# A nanobody against a winged helix-turn-helix domain

A glutamine in one of the target's loops sits among several nanobody side chains, with two tyrosines and an asparagine packed against it. The target is a winged helix-turn-helix domain-containing protein from Alphaproteobacteria, and the binder is a 120-residue nanobody (VHH). Nothing here is measured in an experiment: all structures and binding effects are computational predictions.

Target sequence: MLRRQESDYSRRKRVGVTYRFGGWKLRTKTRELHSPRGEAVRLTKVEHALLVAFLDKPQIPLAREHLLQSTRIHEDIFDRSIDVQILRLRKKLELDASSPRMILTQRGRGYVFALPVERD

Starting binder sequence: EVQLVESGGGLVQAGGSLRLSCAASGFTSDDINQYWYRQAPGKEREWVAAILVDGELLYADSVKGRFTISRDNSKNTVYLQMNSLKPEDTAVYYCNVLRFLSKGEIDTYWGQGTQVTVSS

Here is the predicted structure of the unmutated complex.
């Protein structure tokens, strides 16, 4: 009988984290995102990785290079423009993607997540 | 030059109250999100409360009903009234500001922190 043991790093990834922000809820194990009204919103692997990067460091400006690195583990990226990926994420999260309230632009420095975040 | 100065920390008995201040200089406070964070010894920095640019007030679950955030624009100052203090509220409390600039740009600032100690 073979028993498989995973590293502590791999185990943390399998257990996952639940983030809560502005009435939204994200369960990282299943990549399930629910709106404040409870509606499920589907995220691509890249969109999920970007959102997790923001939720791990709210109110801290994240450079485009940092955001790009956060996406490389999970998917081949055919579109290397982080700005395009941020727009796609905004269209799923923001009431008006052209007037964002959550993912804000810090010109010349990247993006910042403006809502407080709690995690379980 | 933009500066954030926290004040109002100190030593207080459990059940007591303190009022923290975050005074801003070098800009007006009418176009900001302001956040309170705290960091206890050996723990990660955690969010406590926020007042957003539209006036929305947000609180972490652990402080709801005990802490109240308010703003006095005439003094360019944001306050955190902390009532019914518990030993687990012991931490360094930090003021964080996200400032909205023209053309949708933002800047962020952090204060140096003020110590709050709650004895049993």
């Amino acid at each position: 009988m073979l028993r498989r043991q995973e590293s502590d790093y791999s185990r943390r990834k399998r257990v996952g984290v639940t983030y809560r922000f502005g009435g939204w809820k994200l369960r990282t194990k299943t990549r399930e995102l629910h709106s404040p009204r409870g509606e499920a919103v589907r995220l691509t692997k890249v969109e999920h990785a970007l959102l997790v990067a923001f939720l791990d460091k709210p109110q801290i400006p994240l450079a485009r290079e940092h955001l790009l690195q956060s996406t490389r583990i999970h998917e081949d990226i055919f579109d290397r423009s982080i700005d395009v990926q941020i727009l796609r994420l905004r269209k799923k999260l923001e009431l008006d993607a052209s007037s964002p309230r959550m993912i804000l632009t810090q010109r010349g420095r990247g993006y910042v997540f403006a809502l407080p975040v709690e995690r379980d | 030059e933009v500066q954030l100065v926290e004040s109002g920390g100190g030593l207080v008995q459990a059940g007591g109250s303190l009022r923290l201040s975050c005074a801003a200089s070098g800009f007006t406070s009418d176009d900001i999100n302001q956040y309170w964070y705290r960091q206890a010894p050996g723990k990660e920095r955690e969010w406590v409360a926020a007042i957003l640019v539209d006036g929305e007030l947000l609180y972490a679950d652990s402080v709801k009903g005990r802490f109240t955030i308010s703003r006095d624009n005439s003094k360019n100052t944001v306050y955190l009234q902390m009532n019914s203090l518990k030993p687990e509220d012991t931490a360094v409390y930090y003021c964080n500001v996200l400032r909205f600039l023209s053309k949708g740009e933002i800047d962020t600032y952090w204060g140096q922190g003020t110590q709050v100690t709650v004895s049993s």

Numbering runs sequentially along each chain, without an antibody scheme. The glutamine is target Gln59, and binder Tyr35, Tyr37 and Asn96 surround it. The binder's CDR3 loop lies against target strand residues Leu104, Gln106 and Val112, while binder Trp47 rests on target Pro116 and Glu118.

Every replacement is made in the binder. Each trial builds on, and is compared with, the current lead, meaning the best design so far. At first this is the starting sequence.

## CDR2 and CDR3 contacts

Q: In trial 1, how does the p.Leu58Val variant bind compared with the current lead?

A: It is predicted to bind more weakly, and is set aside. Binder Leu58, in CDR2, packs against target Pro116. Valine is shorter and branches nearer the backbone, so it may fit less well. The variant has no reliable modelled pose, which leaves the cause uncertain.

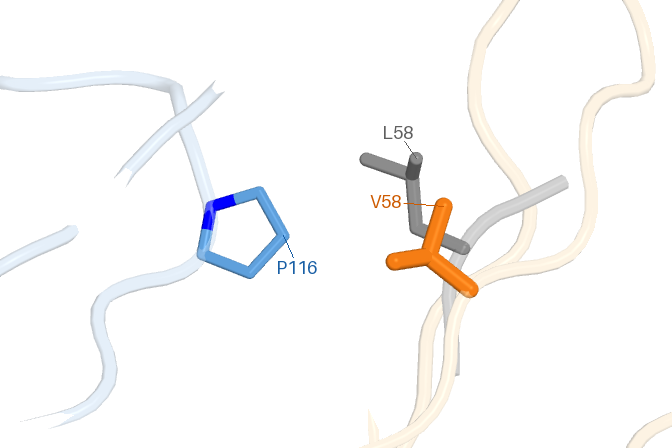
The p.Leu58Val site beside target Pro116, with the old side chain in gray, the new one in orange and target residues in blue. In every panel, a dashed line is a polar contact in that particular model; the text counts only contacts that most of the models share.

Q: In trial 2, does p.Asp107Glu improve binding over the current lead?

A: No, predicted binding declines, and the aspartate stays. Binder Asp107, in CDR3, hydrogen-bonds to target Gln106. Glutamate keeps the charge but adds a methylene, which could carry the carboxylate past its partner. This is only an inference, since the variant cannot be placed with confidence.

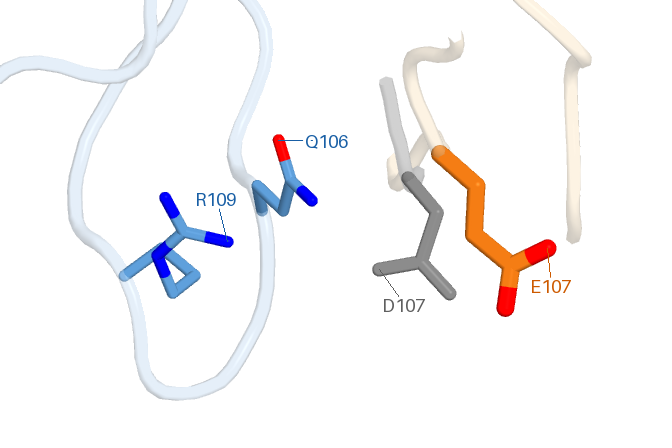
The p.Asp107Glu site with target Gln106 and Arg109.

Q: In trial 3, is the design with p.Phe100Ser and p.Thr108Gln a worse binder than the current lead?

A: Yes, it is predicted to bind far worse, and neither replacement is kept. In CDR3, binder Phe100 lies against target Leu104 and binder Thr108 against target Pro61. Serine gives up a large nonpolar surface, and glutamine brings a longer polar chain to a nonpolar neighbour. Either could hurt, but they come together and no trustworthy pose emerges.

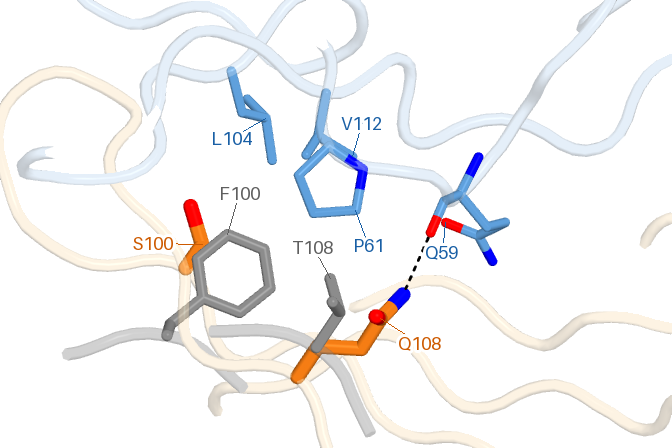
The p.Phe100Ser and p.Thr108Gln sites with target Gln59, Pro61, Leu104 and Val112.

## Around target Gln59 and Ala114

Q: In trial 4, would the variant with p.Asn33Ser and p.Tyr35Arg be preferred over the current lead?

A: No, the current lead is expected to bind far better, and it stands. Both positions are in CDR1. Binder Asn33 only grazes target Ala114, whereas binder Tyr35 packs against target Gln59 and Ala114 and hydrogen-bonds to the Ala114 backbone. Swapping that ring for a flexible, charged chain is the likelier problem, but the trial does not separate the replacements, and the variant's position is unresolved.

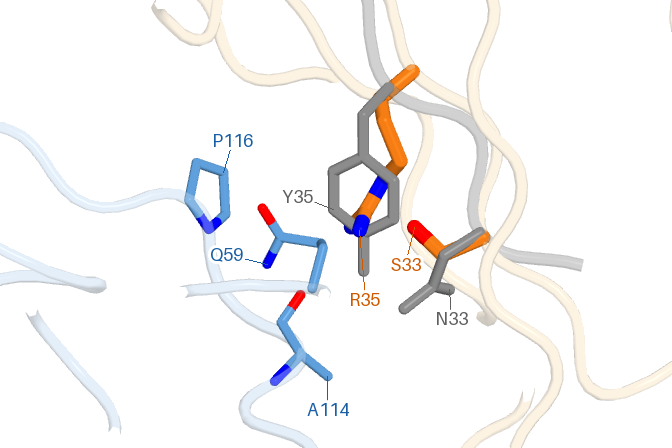
The p.Asn33Ser and p.Tyr35Arg variant laid onto the earlier design's pose, with target Gln59, Ala114 and Pro116.

Q: In trial 5, does p.Leu98Phe leave binding unchanged?

A: No, computed binding drops sharply, so the leucine stays. Binder Leu98, in CDR3, nestles against target Leu104 and Ala114. Phenylalanine is also hydrophobic, which suggests that its larger, rigid ring is the difficulty. There is no dependable pose to confirm crowding.

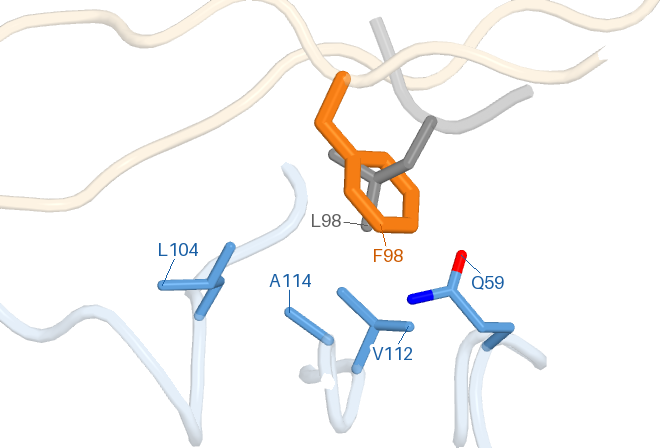
The p.Leu98Phe site with target Gln59, Leu104, Val112 and Ala114.

## The target strand and neighbouring loops

Q: In trial 6, how does the p.Glu105Tyr variant bind compared with the current lead?

A: It is predicted to bind far more tightly, and becomes the current lead. Binder Glu105, in CDR3, hardly reaches target Thr105 and Arg107, whereas tyrosine packs against both. Binder Gly104 gains a backbone-to-backbone hydrogen bond with target Thr105, and binder Thr108 gains a hydrogen bond to target Gln106, though binder Leu98 loses its packing on target Leu104. The broad ring probably helps seat CDR3 along the strand. An acid near an arginine looks attractive, but this glutamate forms no salt bridge with it.

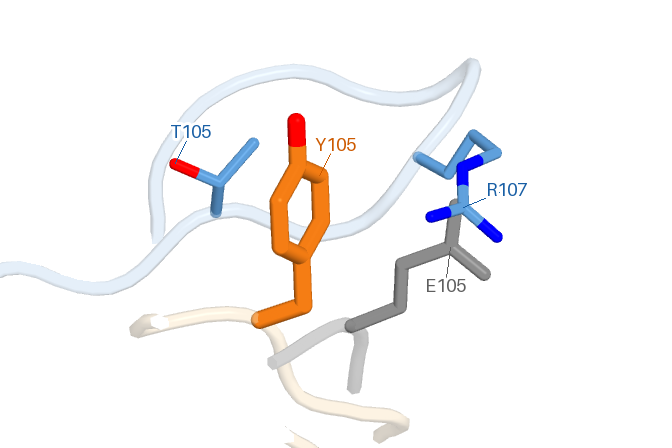
The p.Glu105Tyr site with target Thr105 and Arg107.

Q: In trial 7, does p.Tyr35Lys improve binding over the current lead?

A: No, predicted binding declines steeply, and the tyrosine is retained. Binder Tyr35 here packs on target Gln59 and hydrogen-bonds to the backbone of target Ala114. The lysine variant finds no convincing pose. As this replacement comes alone, it supports the suspicion from trial 4 that a long, positively charged chain is a poor substitute for the ring.

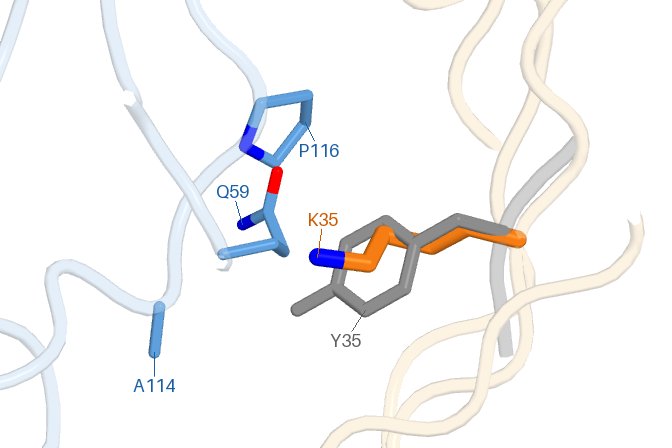
The p.Tyr35Lys variant laid onto the earlier design's pose, with target Gln59, Ala114 and Pro116.

Q: In trial 8, is the design with p.Asn96Thr and p.Tyr105Met a worse binder than the current lead?

A: Yes, it is computed to bind far worse, and is discarded. Binder Asn96, at the base of CDR3, sits against target Gln59, and binder Tyr105 covers target Thr105 and Arg107. Threonine removes an amide and methionine removes a flat ring, so separate parts of the interface change at once. The variant's placement is uncertain, and the loss cannot be assigned to either replacement.

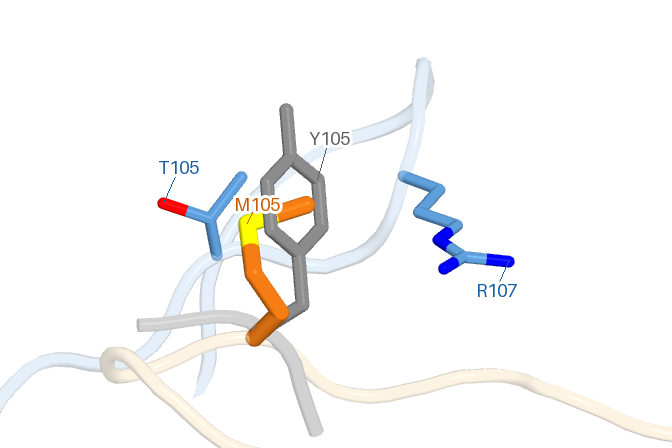
The p.Tyr105Met site with target Thr105 and Arg107.

Q: In trial 9, would the p.Ile106Pro variant be preferred over the current lead?

A: No, the current lead is predicted to bind far better, and is kept. Binder Ile106 packs on target Leu104, Gln106 and Val112, and its backbone hydrogen-bonds to that of target Thr105. Proline keeps only the Leu104 packing, and its backbone bonds to target Gln106 instead. Binder Gly104 also loses its bond to target Thr105, and binder Thr108 lets go of target Gln106 and Val112. Proline has no backbone NH and restricts the chain's shape, which probably disrupts the pairing of CDR3 with the strand.

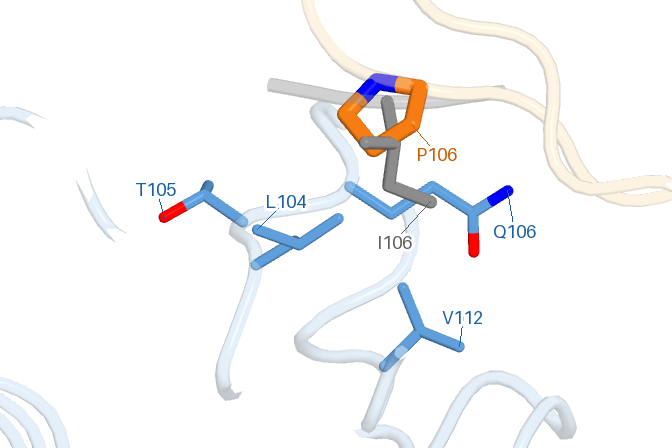
The p.Ile106Pro site with target Leu104, Thr105, Gln106 and Val112.

## CDR2 and the loops beside it

Q: In trial 10, does p.Val53Ile leave binding unchanged?

A: No, predicted binding goes up, and this variant becomes the current lead. Neither valine nor isoleucine at this CDR2 position makes lasting contact with the target. Elsewhere, binder Leu98 regains its packing on target Leu104. The extra carbon may adjust how the binder's loops sit, but direct contacts do not explain the gain.

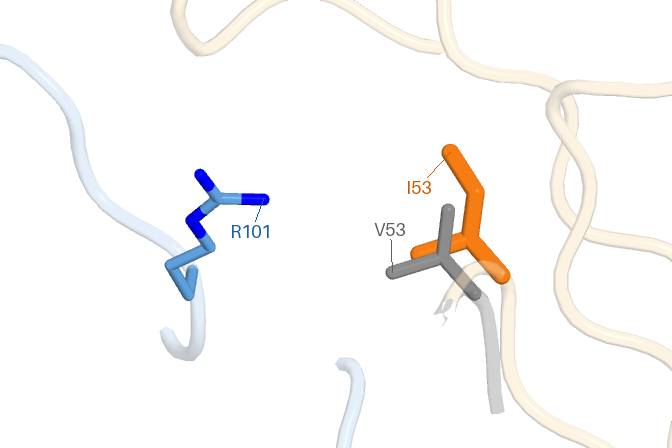
The p.Val53Ile site with target Arg101.

Q: In trial 11, how does the variant with p.Asn33Asp and p.Ile106Val bind compared with the current lead?

A: It is predicted to bind about equally well, so the current lead stays. Binder residue 33 still only brushes target Ala114. Binder Val106 keeps the backbone bond to target Thr105 and the packing on target Leu104 and Val112, but no longer packs on target Thr105 or Gln106.

Elsewhere, binder Glu44 gains a salt bridge with target Arg12, binder Leu98 shifts from target Leu104 to Gln59, binder Thr108 reaches target Pro61, and binder Leu58 leaves target Pro116. These changes may roughly cancel. Unlike proline, valine preserves the backbone pairing.

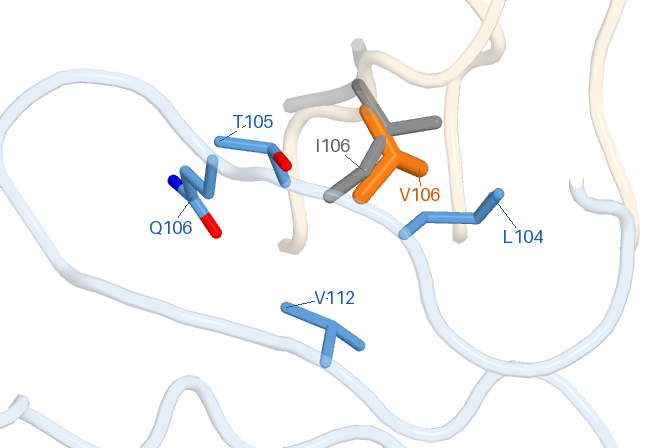
The p.Ile106Val site with target Leu104, Thr105, Gln106 and Val112.

Q: In trial 12, do p.Leu58Asp and p.Thr108Val together improve binding over the current lead?

A: Yes, predicted binding improves, and both enter the current lead. Binder Asp58 gives up the leucine's packing on target Pro116 and has no steady partner. Binder Val108 loses the threonine's hydrogen bond to target Gln106, but packs on target Pro61, Gln106 and Val112. Valine is shaped like threonine, with a methyl for the hydroxyl, which plausibly suits this largely nonpolar patch.

Binder Leu98 moves from target Leu104 to Gln59, binder Phe100 reaches target Ala114, and binder Trp110 hydrogen-bonds to the target Gln59 backbone. Meanwhile, binder Tyr35 loses its bond to target Ala114, and binder Ile106 its packing on target Thr105. Neither replacement can take sole credit. The Pro116 contact of residue 58 appears dispensable here, so losing it may not explain trial 1.

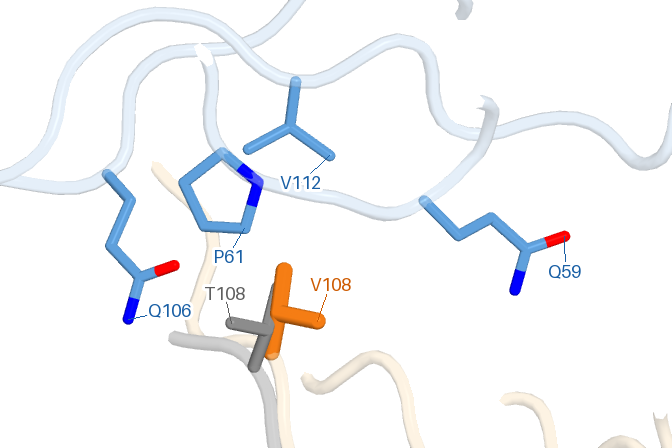
The p.Thr108Val site with target Gln59, Pro61, Gln106 and Val112.

## The centre of the interface

Q: In trial 13, is the p.Tyr35Thr design a worse binder than the current lead?

A: Yes, it is expected to bind worse, and is not kept. Binder Tyr35 now packs against target Gln59 and Pro116, while the short threonine scarcely meets Gln59. Binder Asn33 picks up a hydrogen bond to the target Ala114 backbone and binder Leu52 reaches target Pro116, but binder Trp110 loses its packing on target Ile60. The neighbours seem unable to make up for the missing ring, whose absence also fits the arginine and lysine results.

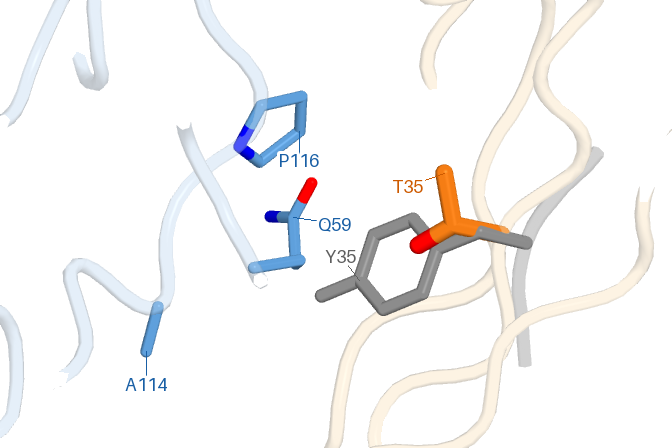
The p.Tyr35Thr site with target Gln59, Ala114 and Pro116.

Q: In trial 14, would the variant with p.Leu98Arg and p.Val108Tyr be preferred over the current lead?

A: No, the current lead is modelled as binding far better, and remains in place. Binder Leu98 sits against target Gln59 and Ala114, and binder Val108 against target Pro61, Gln106 and Val112. Both replacements add bulk, and arginine adds charge as well. With no credible pose, either or both could be responsible.

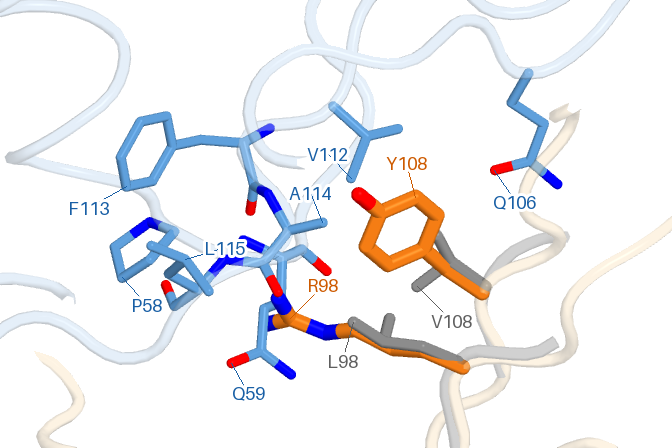
The p.Leu98Arg and p.Val108Tyr variant laid onto the earlier design's pose, with target residues including Gln59, Gln106, Val112 and Ala114.

Q: In trial 15, do p.Phe100Leu and p.Ile106Val leave binding unchanged?

A: Yes, predicted binding is about the same, and the current lead is retained. Binder Phe100 packs on target Leu104 and Ala114, whereas leucine only skims Leu104. Binder Val106 gives up packing on target Gln106 but holds target Leu104, Val112 and the Thr105 backbone. The backbone of binder Val108 gains a hydrogen bond to target Gln106, which may offset the lost packing.

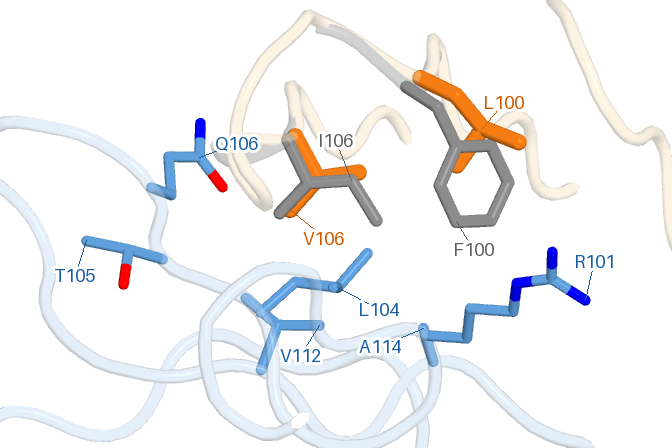
The p.Phe100Leu and p.Ile106Val sites with target residues including Leu104, Thr105, Gln106, Val112 and Ala114.

Q: In trial 16, how does the p.Leu98Arg variant bind compared with the current lead?

A: It is predicted to bind far more weakly, and is dropped. Binder Leu98 packs on target Gln59 and Ala114, and with arginine there the complex cannot be modelled reliably. This replacement alone is enough for a loss like that of trial 14, so the effect of tyrosine at binder position 108 stays unknown. Together with the phenylalanine result, it suggests a pocket with little room beyond a leucine.

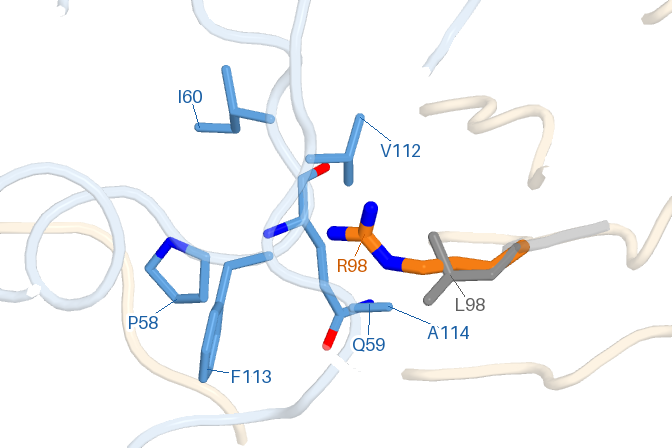
The p.Leu98Arg variant laid onto the earlier design's pose, with target residues including Gln59, Val112, Phe113 and Ala114.

## The whole interface

The best design overall comes from trial 12 and carries p.Val53Ile, p.Leu58Asp, p.Glu105Tyr and p.Thr108Val. It is predicted to bind far better than the starting design, and its interface is modelled with confidence.

Final binder sequence: EVQLVESGGGLVQAGGSLRLSCAASGFTSDDINQYWYRQAPGKEREWVAAILIDGELDYADSVKGRFTISRDNSKNTVYLQMNSLKPEDTAVYYCNVLRFLSKGYIDVYWGQGTQVTVSS

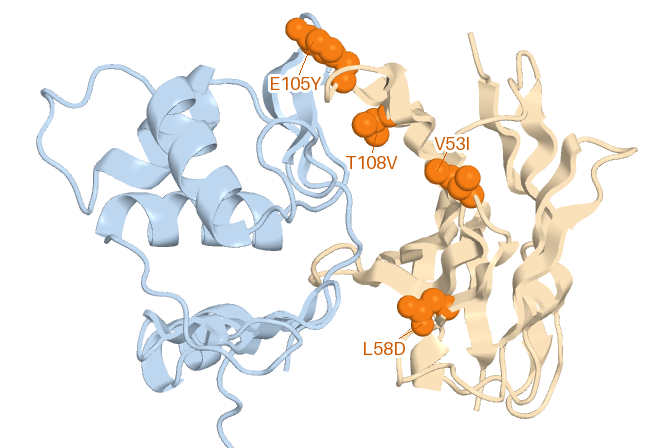
The whole final complex, with the target in pale blue, the binder in pale orange and the side chains that differ from the start as orange spheres.

Around target Gln59, the predictions favor an aromatic ring at binder position 35 and a medium-sized aliphatic chain, leucine, at 98. Binder Tyr37, Asn96 and Trp110 supply hydrogen bonds to that glutamine. Farther out, binder Trp47 covers target Pro116 and Glu118, and binder Glu44 pairs with target Arg12, though neither position is varied in these trials.

Along the target strand, the predictions favor a CDR3 whose backbone at 104 and 106 can bond to target Thr105. They favor tyrosine at binder position 105, isoleucine or valine at 106, and aspartate over glutamate at 107. A hydrophobic residue at 100 and a compact valine at 108 also fit, on evidence from paired replacements only. Isoleucine at binder position 53 is favored despite having no steady contact.

The predictions argue against lysine or threonine, and probably arginine, at binder position 35, against phenylalanine or arginine at 98, against valine at 58, and against proline at 106.